Our target is an ArsC family transcriptional regulator from Eubacteriales, possibly just one domain of it: MNIMIYQYKKNFEVQKAQRFLKERRIAFQVVDMKKHQLGMKELELFAYKGGIKSLIDSSNPKVKEHPISYTSDGDRILSYLSENPEFLKTPIIRMGRRIIIGFDEETLTEWISKKEESK

The starting binder is a nanobody: QVQLQESGGGLVQAGGSLRLSCAASGSTIIPFRSGWYRQAPGKQRELLASIFNLGRKEYADSVKDRFTISRDNAKNTVYLQINSLKPEDTAVYYCNSELDPDDDEAIYYWGQGTQVTVSS

All structures and outcomes here come from computation, with nothing measured. Numbering is sequential along each chain rather than antibody-style, and substitutions are always in the binder.

The nanobody's Phe32, in CDR1, and Phe52, Asn53, Leu54 and Arg56, in CDR2, gather around the target helix bearing Glu44 and Tyr48. Its acidic CDR3 reaches the target's Arg97, Arg98 and Lys114. This design is the current lead until a mutant beats it.

What happens with N53F, D100T, P101I and I107T? Asn53 hydrogen-bonds to the target's Glu44 backbone and Asp100 to its Tyr48, Pro101 rests on its Leu45, Tyr48 and Arg97, and Ile107 has no steady partner. Predicted binding is essentially unchanged. The pose shifts: Phe53 spreads over target Glu44, Ala47 and Tyr48, while Ile101 loses contact, so gains and losses may cancel.

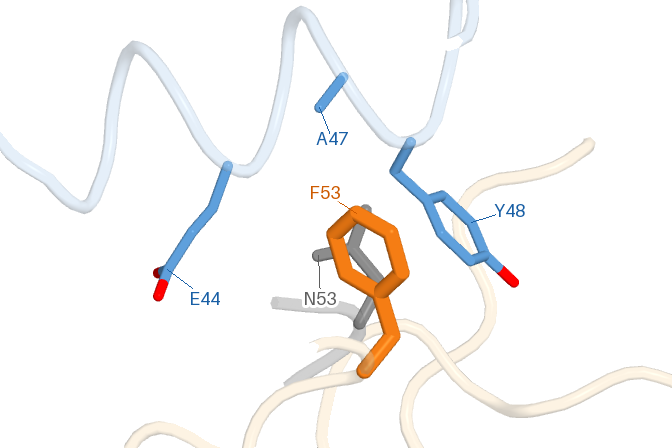
N53F beside target Glu44, Ala47 and Tyr48, with the old side chain gray, the new one orange and target residues blue. In every panel, a dashed line is a polar contact in that particular model; some don't hold up in repeat predictions, and the text doesn't count them.

Suppose N53F comes with I30K, D103G and Y108E instead? Asp103 hydrogen-bonds to the target's Arg97 backbone, while Ile30 and Tyr108 lack steady contacts. Again the prediction hardly moves. In a shifted pose, Lys30 bonds to target Tyr48 through the backbone, but isoleucine did that in the previous mutant, so lysine probably adds little.

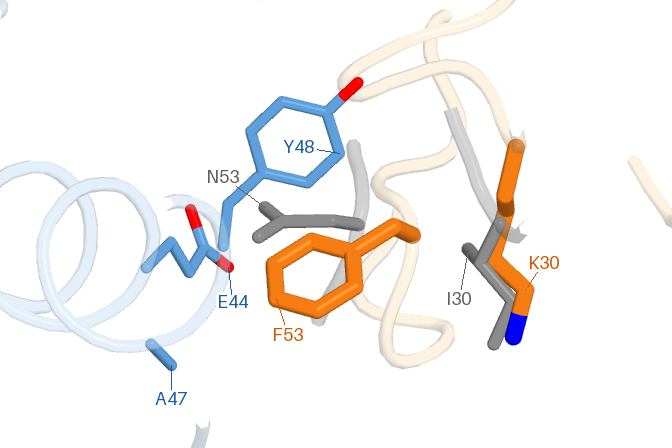
N53F and I30K with target Glu44, Ala47 and Tyr48.

How about F32L, L54F, P101S and E105W? Besides Pro101, these replace Phe32, lying against target Glu44 and Tyr48; Leu54, nestled among target Leu43, Glu44, Ala47, Ile52 and Leu78; and Glu105, paired with target Lys114. The set is predicted to impair binding severely. No reliable pose emerges, so contacts cannot identify the cause.

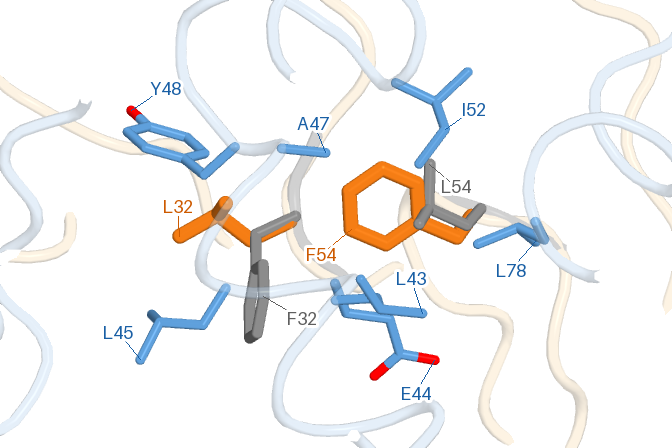
L54F and F32L overlaid on the earlier pose, near target Glu44, Tyr48, Ile52 and Leu78.

What do F32A, N53S, R56G and E58A do? Alongside Phe32 and Asn53, they change Arg56, which lies along target Met40 and Lys41 and forms a salt bridge with Glu44, and Glu58, which grazes that lysine. They are predicted to impair binding greatly, leaving the placement uncertain. Shrinking all these side chains plausibly removes too much interface.

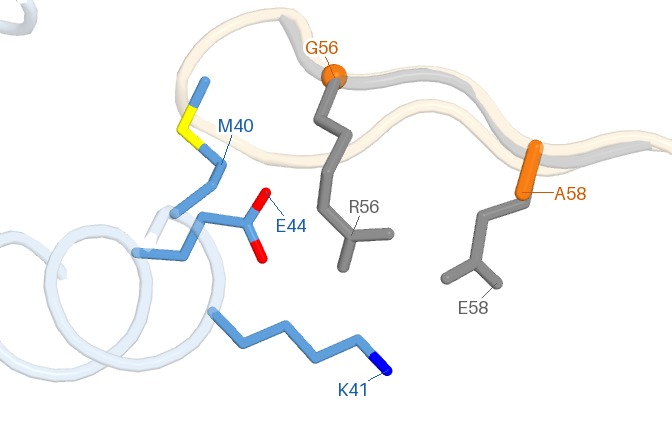
R56G and E58A overlaid on the earlier pose, with target Met40, Lys41 and Glu44.

Where do N53H, D100I, P101L and Y108W take us? We again replace Asn53 at target Glu44, Asp100 and Pro101 at target Tyr48, and the unengaged Tyr108. Predicted binding stays level. As the pose shifts, His53 keeps the backbone hydrogen bond and adds target Ala47 and Tyr48, and Ile100 meets target Tyr48 and Arg97. Leu101 loses contact, perhaps offsetting those gains.

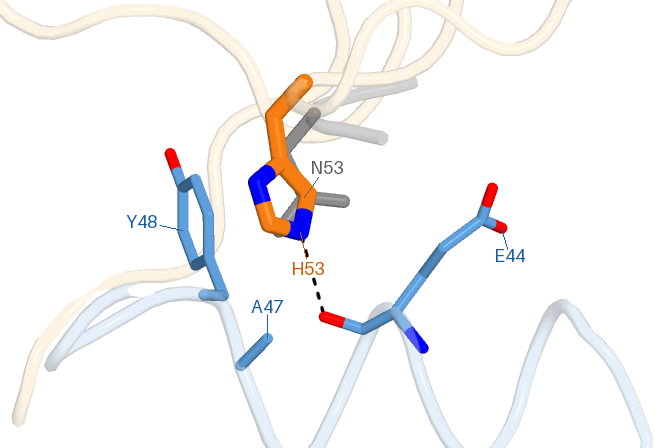
N53H with target Glu44, Ala47 and Tyr48.

And N53I, R56A, L99R and D102G? Asn53 and Arg56 hold target Glu44, Leu99 brushes target Tyr48, and Asp102 pairs with target Arg98. This mutant is predicted to impair binding sharply and has no dependable pose. Losing a hydrogen bond and salt bridges together could be responsible.

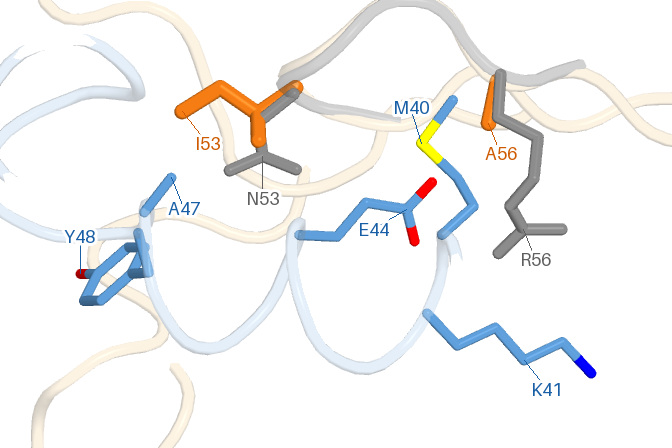
R56A and N53I overlaid on the earlier pose, near target Met40, Lys41, Glu44 and Tyr48.

What follows from L54I, P101F, D102Y and D104P? Leu54 and Pro101 supply nonpolar packing, while both aspartates form salt bridges with target Arg98. The combination is predicted to impair binding heavily. With no credible pose, we cannot separate altered shape from lost charge.

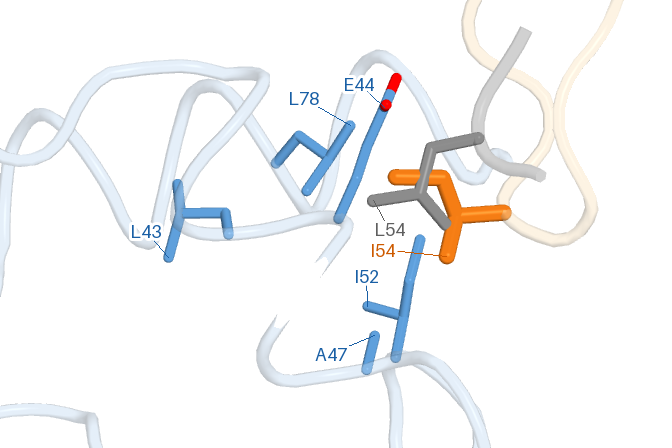
L54I among target Leu43, Glu44, Ala47, Ile52 and Leu78.

How do F32R, L54F, R56K and D103N fare? The first three old residues surround target Glu44, and Asp103 touches target Arg97. These too are predicted to impair binding greatly, and the complex is poorly defined. Keeping a positive charge at position 56 is not enough in this company.

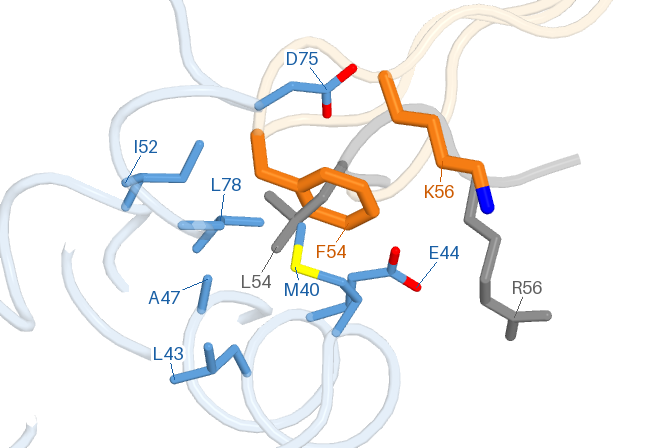
L54F and R56K near target Met40, Glu44, Asp75 and Leu78.

What if we change only CDR2, with F52V and R56Y? Both old side chains lie against target Glu44. The pair is predicted to impair binding severely, with no convincing pose. Valine offers less surface and tyrosine cannot form a salt bridge, and either might matter.

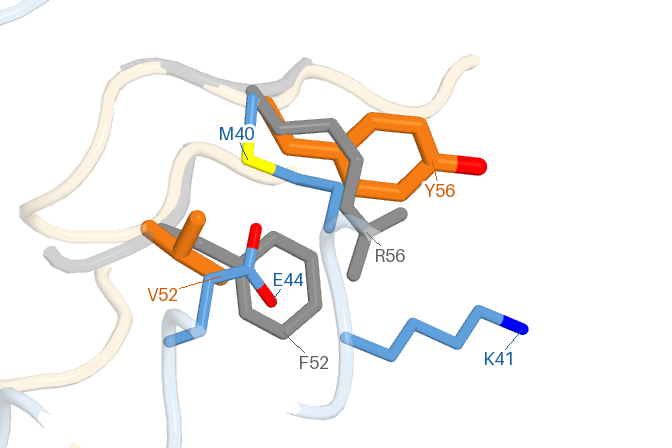
R56Y and F52V overlaid on the earlier pose, with target Met40, Lys41 and Glu44.

What about N53H with E105L? Asn53 bonds to the target's Glu44 backbone, and Glu105 to its Lys114. This mutant is predicted to improve binding and becomes the current lead. His53 retains the hydrogen bond while its ring meets target Ala47 and Tyr48, Ile30 gains a backbone bond to that tyrosine, and Leu105 only skims the lysine. Histidine's blend of polarity and flat surface may help, though its effect is not isolated.

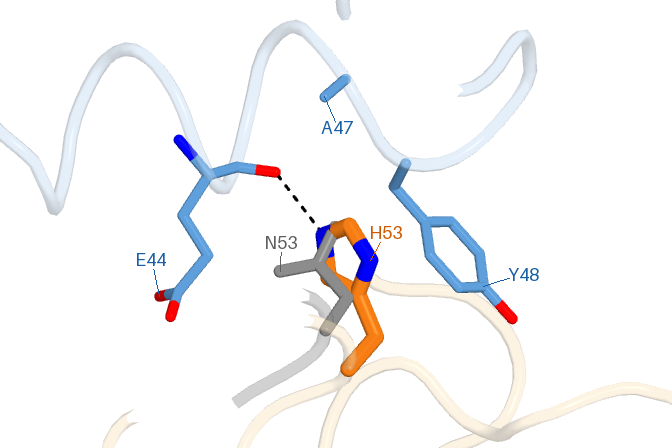
N53H against target Glu44, Ala47 and Tyr48.

From this lead, what do I29F and E98W bring? Ile29 grazes target Tyr48, and the binder's Glu98 pairs with target Arg97. They are predicted to impair binding greatly. No trustworthy pose results, though the lost salt bridge and the added bulk are both suspects.

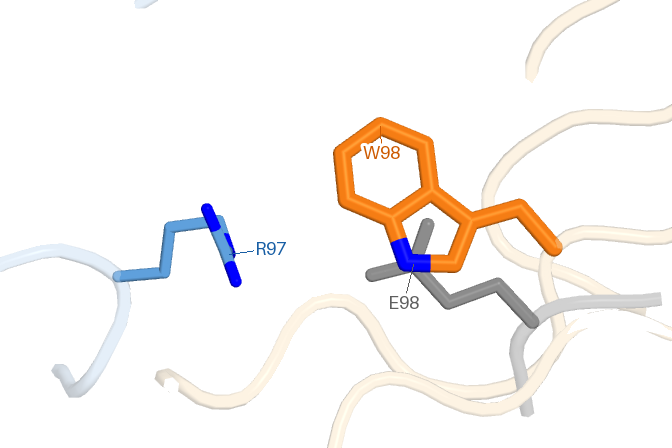
E98W beside target Arg97.

How does the lead respond to H53F, L99Y, P101D and D104G? His53 hydrogen-bonds to the target's Glu44 backbone, Leu99 now has a backbone bond to its Tyr48, Pro101 packs on its Leu45, Tyr48 and Arg97, and Asp104 pairs with its Arg98. The mutant is predicted to impair binding. Phe53 still packs, but those hydrogen bonds and the salt bridge disappear and Asp101 finds no steady partner, losses that probably add up.

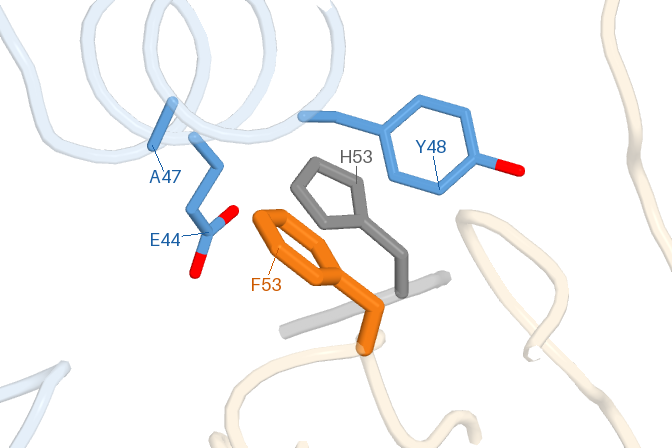
H53F with target Glu44, Ala47 and Tyr48.

What comes of I30V and F52D? Ile30 has a backbone bond to target Tyr48, and Phe52 rests on target Glu44. Together they are predicted to impair binding sharply, without a settled pose. Aspartate beside that glutamate could be repelled, although valine there also featured in a large loss, suggesting that the missing ring matters.

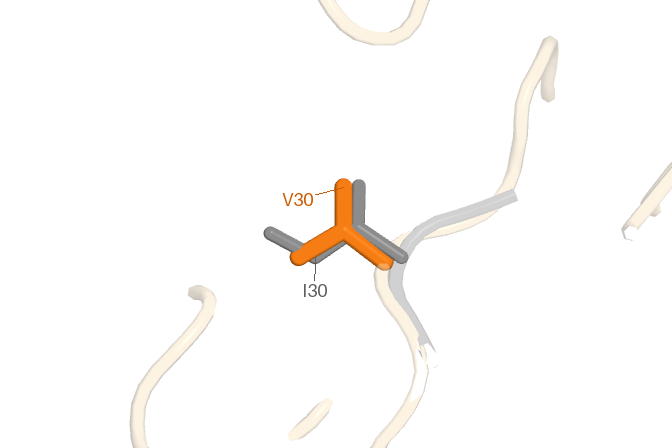
I30V overlaid on the earlier pose, with no target residue close enough to draw.

What about L99Y, D100I, D104G and L105I? Leu99 bonds to target Tyr48 and Asp104 to target Arg98, while Asp100 and Leu105 merely brush target Lys49 and Lys114, respectively. This set is predicted to improve binding, and all four substitutions join the current lead. Ile100 packs against target Tyr48 and Arg97, Arg56 regains packing on target Glu44, and the other new residues make little or no contact. Nonpolar packing may outweigh the lost salt bridge.

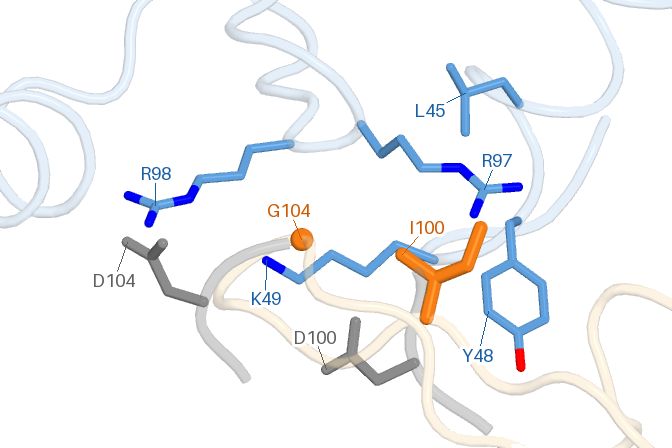
D100I and D104G near target Leu45, Tyr48, Lys49, Arg97 and Arg98.

What if we reverse two of those, with Y99L and I100D? Tyr99 only grazes target Tyr48, whereas Ile100 lies against it and Arg97. The reversal is predicted to impair binding greatly, even though Leu99 recovers its backbone bond and Asp100 pairs with target Lys49. So the pair matters here. Contacts point to Ile100, yet it brought no net gain alongside P101L, so context probably counts.

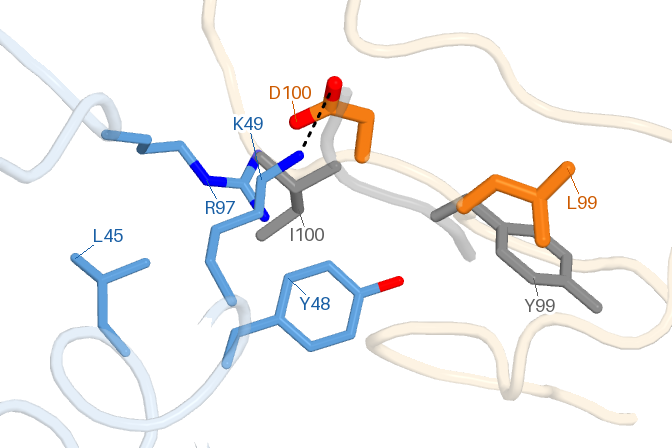
I100D and Y99L near target Leu45, Tyr48, Lys49 and Arg97.

How do L54F, Y99M, D102S and Y108M compare? Leu54 now sits on target Glu44 and Leu78, and the others lightly touch target Tyr48, Lys49, Arg97 or Arg98. They are predicted to impair binding heavily. Phe54 moves onto target Ala47, Tyr48, Gly51 and Ile52, while Ile30, Phe32 and His53 lose their hydrogen bonds to the helix. The larger ring may displace its neighbors.

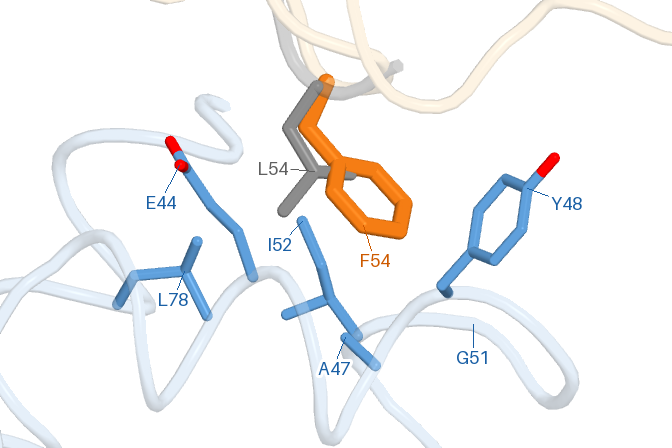
L54F among target Glu44, Ala47, Tyr48, Gly51, Ile52 and Leu78.

What of I29L, I30L, F32H and Y99F? All four old residues touch target Tyr48, Ile30 and Phe32 through backbone bonds, and Phe32 also covers target Glu44 and Leu45. Modest as they look, the substitutions are predicted to impair binding severely. No firm pose is found, but a more polar ring at position 32 may suit that surface poorly.

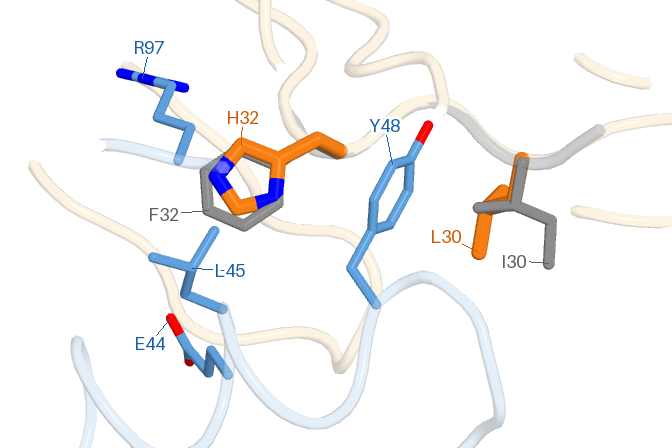
F32H and I30L near target Glu44, Leu45, Tyr48 and Arg97.

And F32L with D102W? Phe32 lies across the target helix, while Asp102 skims target Lys49 and Arg98. This pair is predicted to impair binding greatly, leaving no reliable pose. Leucine may cover too little of the helix, though the bulky tryptophan could also be responsible.

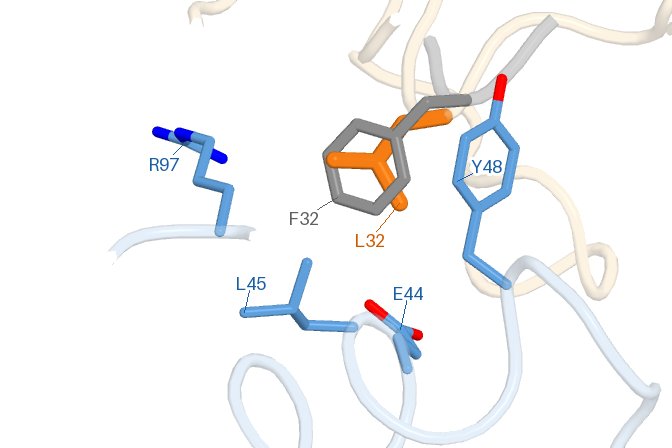
F32L near target Glu44, Leu45, Tyr48 and Arg97.

The best design overall carries N53H, L99Y, D100I, D104G and E105I relative to the start: QVQLQESGGGLVQAGGSLRLSCAASGSTIIPFRSGWYRQAPGKQRELLASIFHLGRKEYADSVKDRFTISRDNAKNTVYLQINSLKPEDTAVYYCNSEYIPDDGIAIYYWGQGTQVTVSS

It is predicted to bind far better than the starting nanobody, with moderate confidence in the modelled interface.

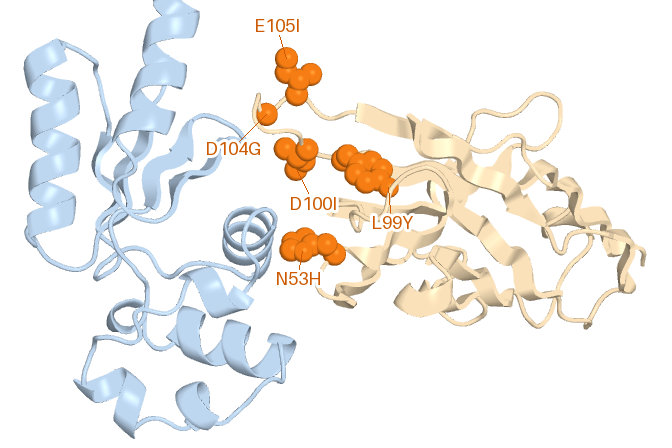
The final complex, with the target pale blue, the binder pale orange and side chains that differ from the start as orange spheres.

What does this target want? The predictions favor a close fit around its Glu44 and Tyr48. On the binder, that means phenylalanine rings at 32 and 52, leucine at 54 reaching target Leu78, arginine at 56 pairing with target Glu44, and histidine at 53, which can both pack and hydrogen-bond. Backbone bonds from Ile30 and Phe32 to target Tyr48 complete the grip. In CDR3, the favored arrangement is nonpolar Ile100 beside Tyr99, with Glu98 paired to target Arg97, while the salt bridges from 104 and 105 appear expendable.

The predictions discourage replacing the binder's Phe32, Phe52, Leu54 or Arg56. Every mutant that did so fared much worse, as did those altering Glu98 or Asp102, although none changed one of these positions alone. They also caution against trading the packing around target Tyr48 for another salt bridge.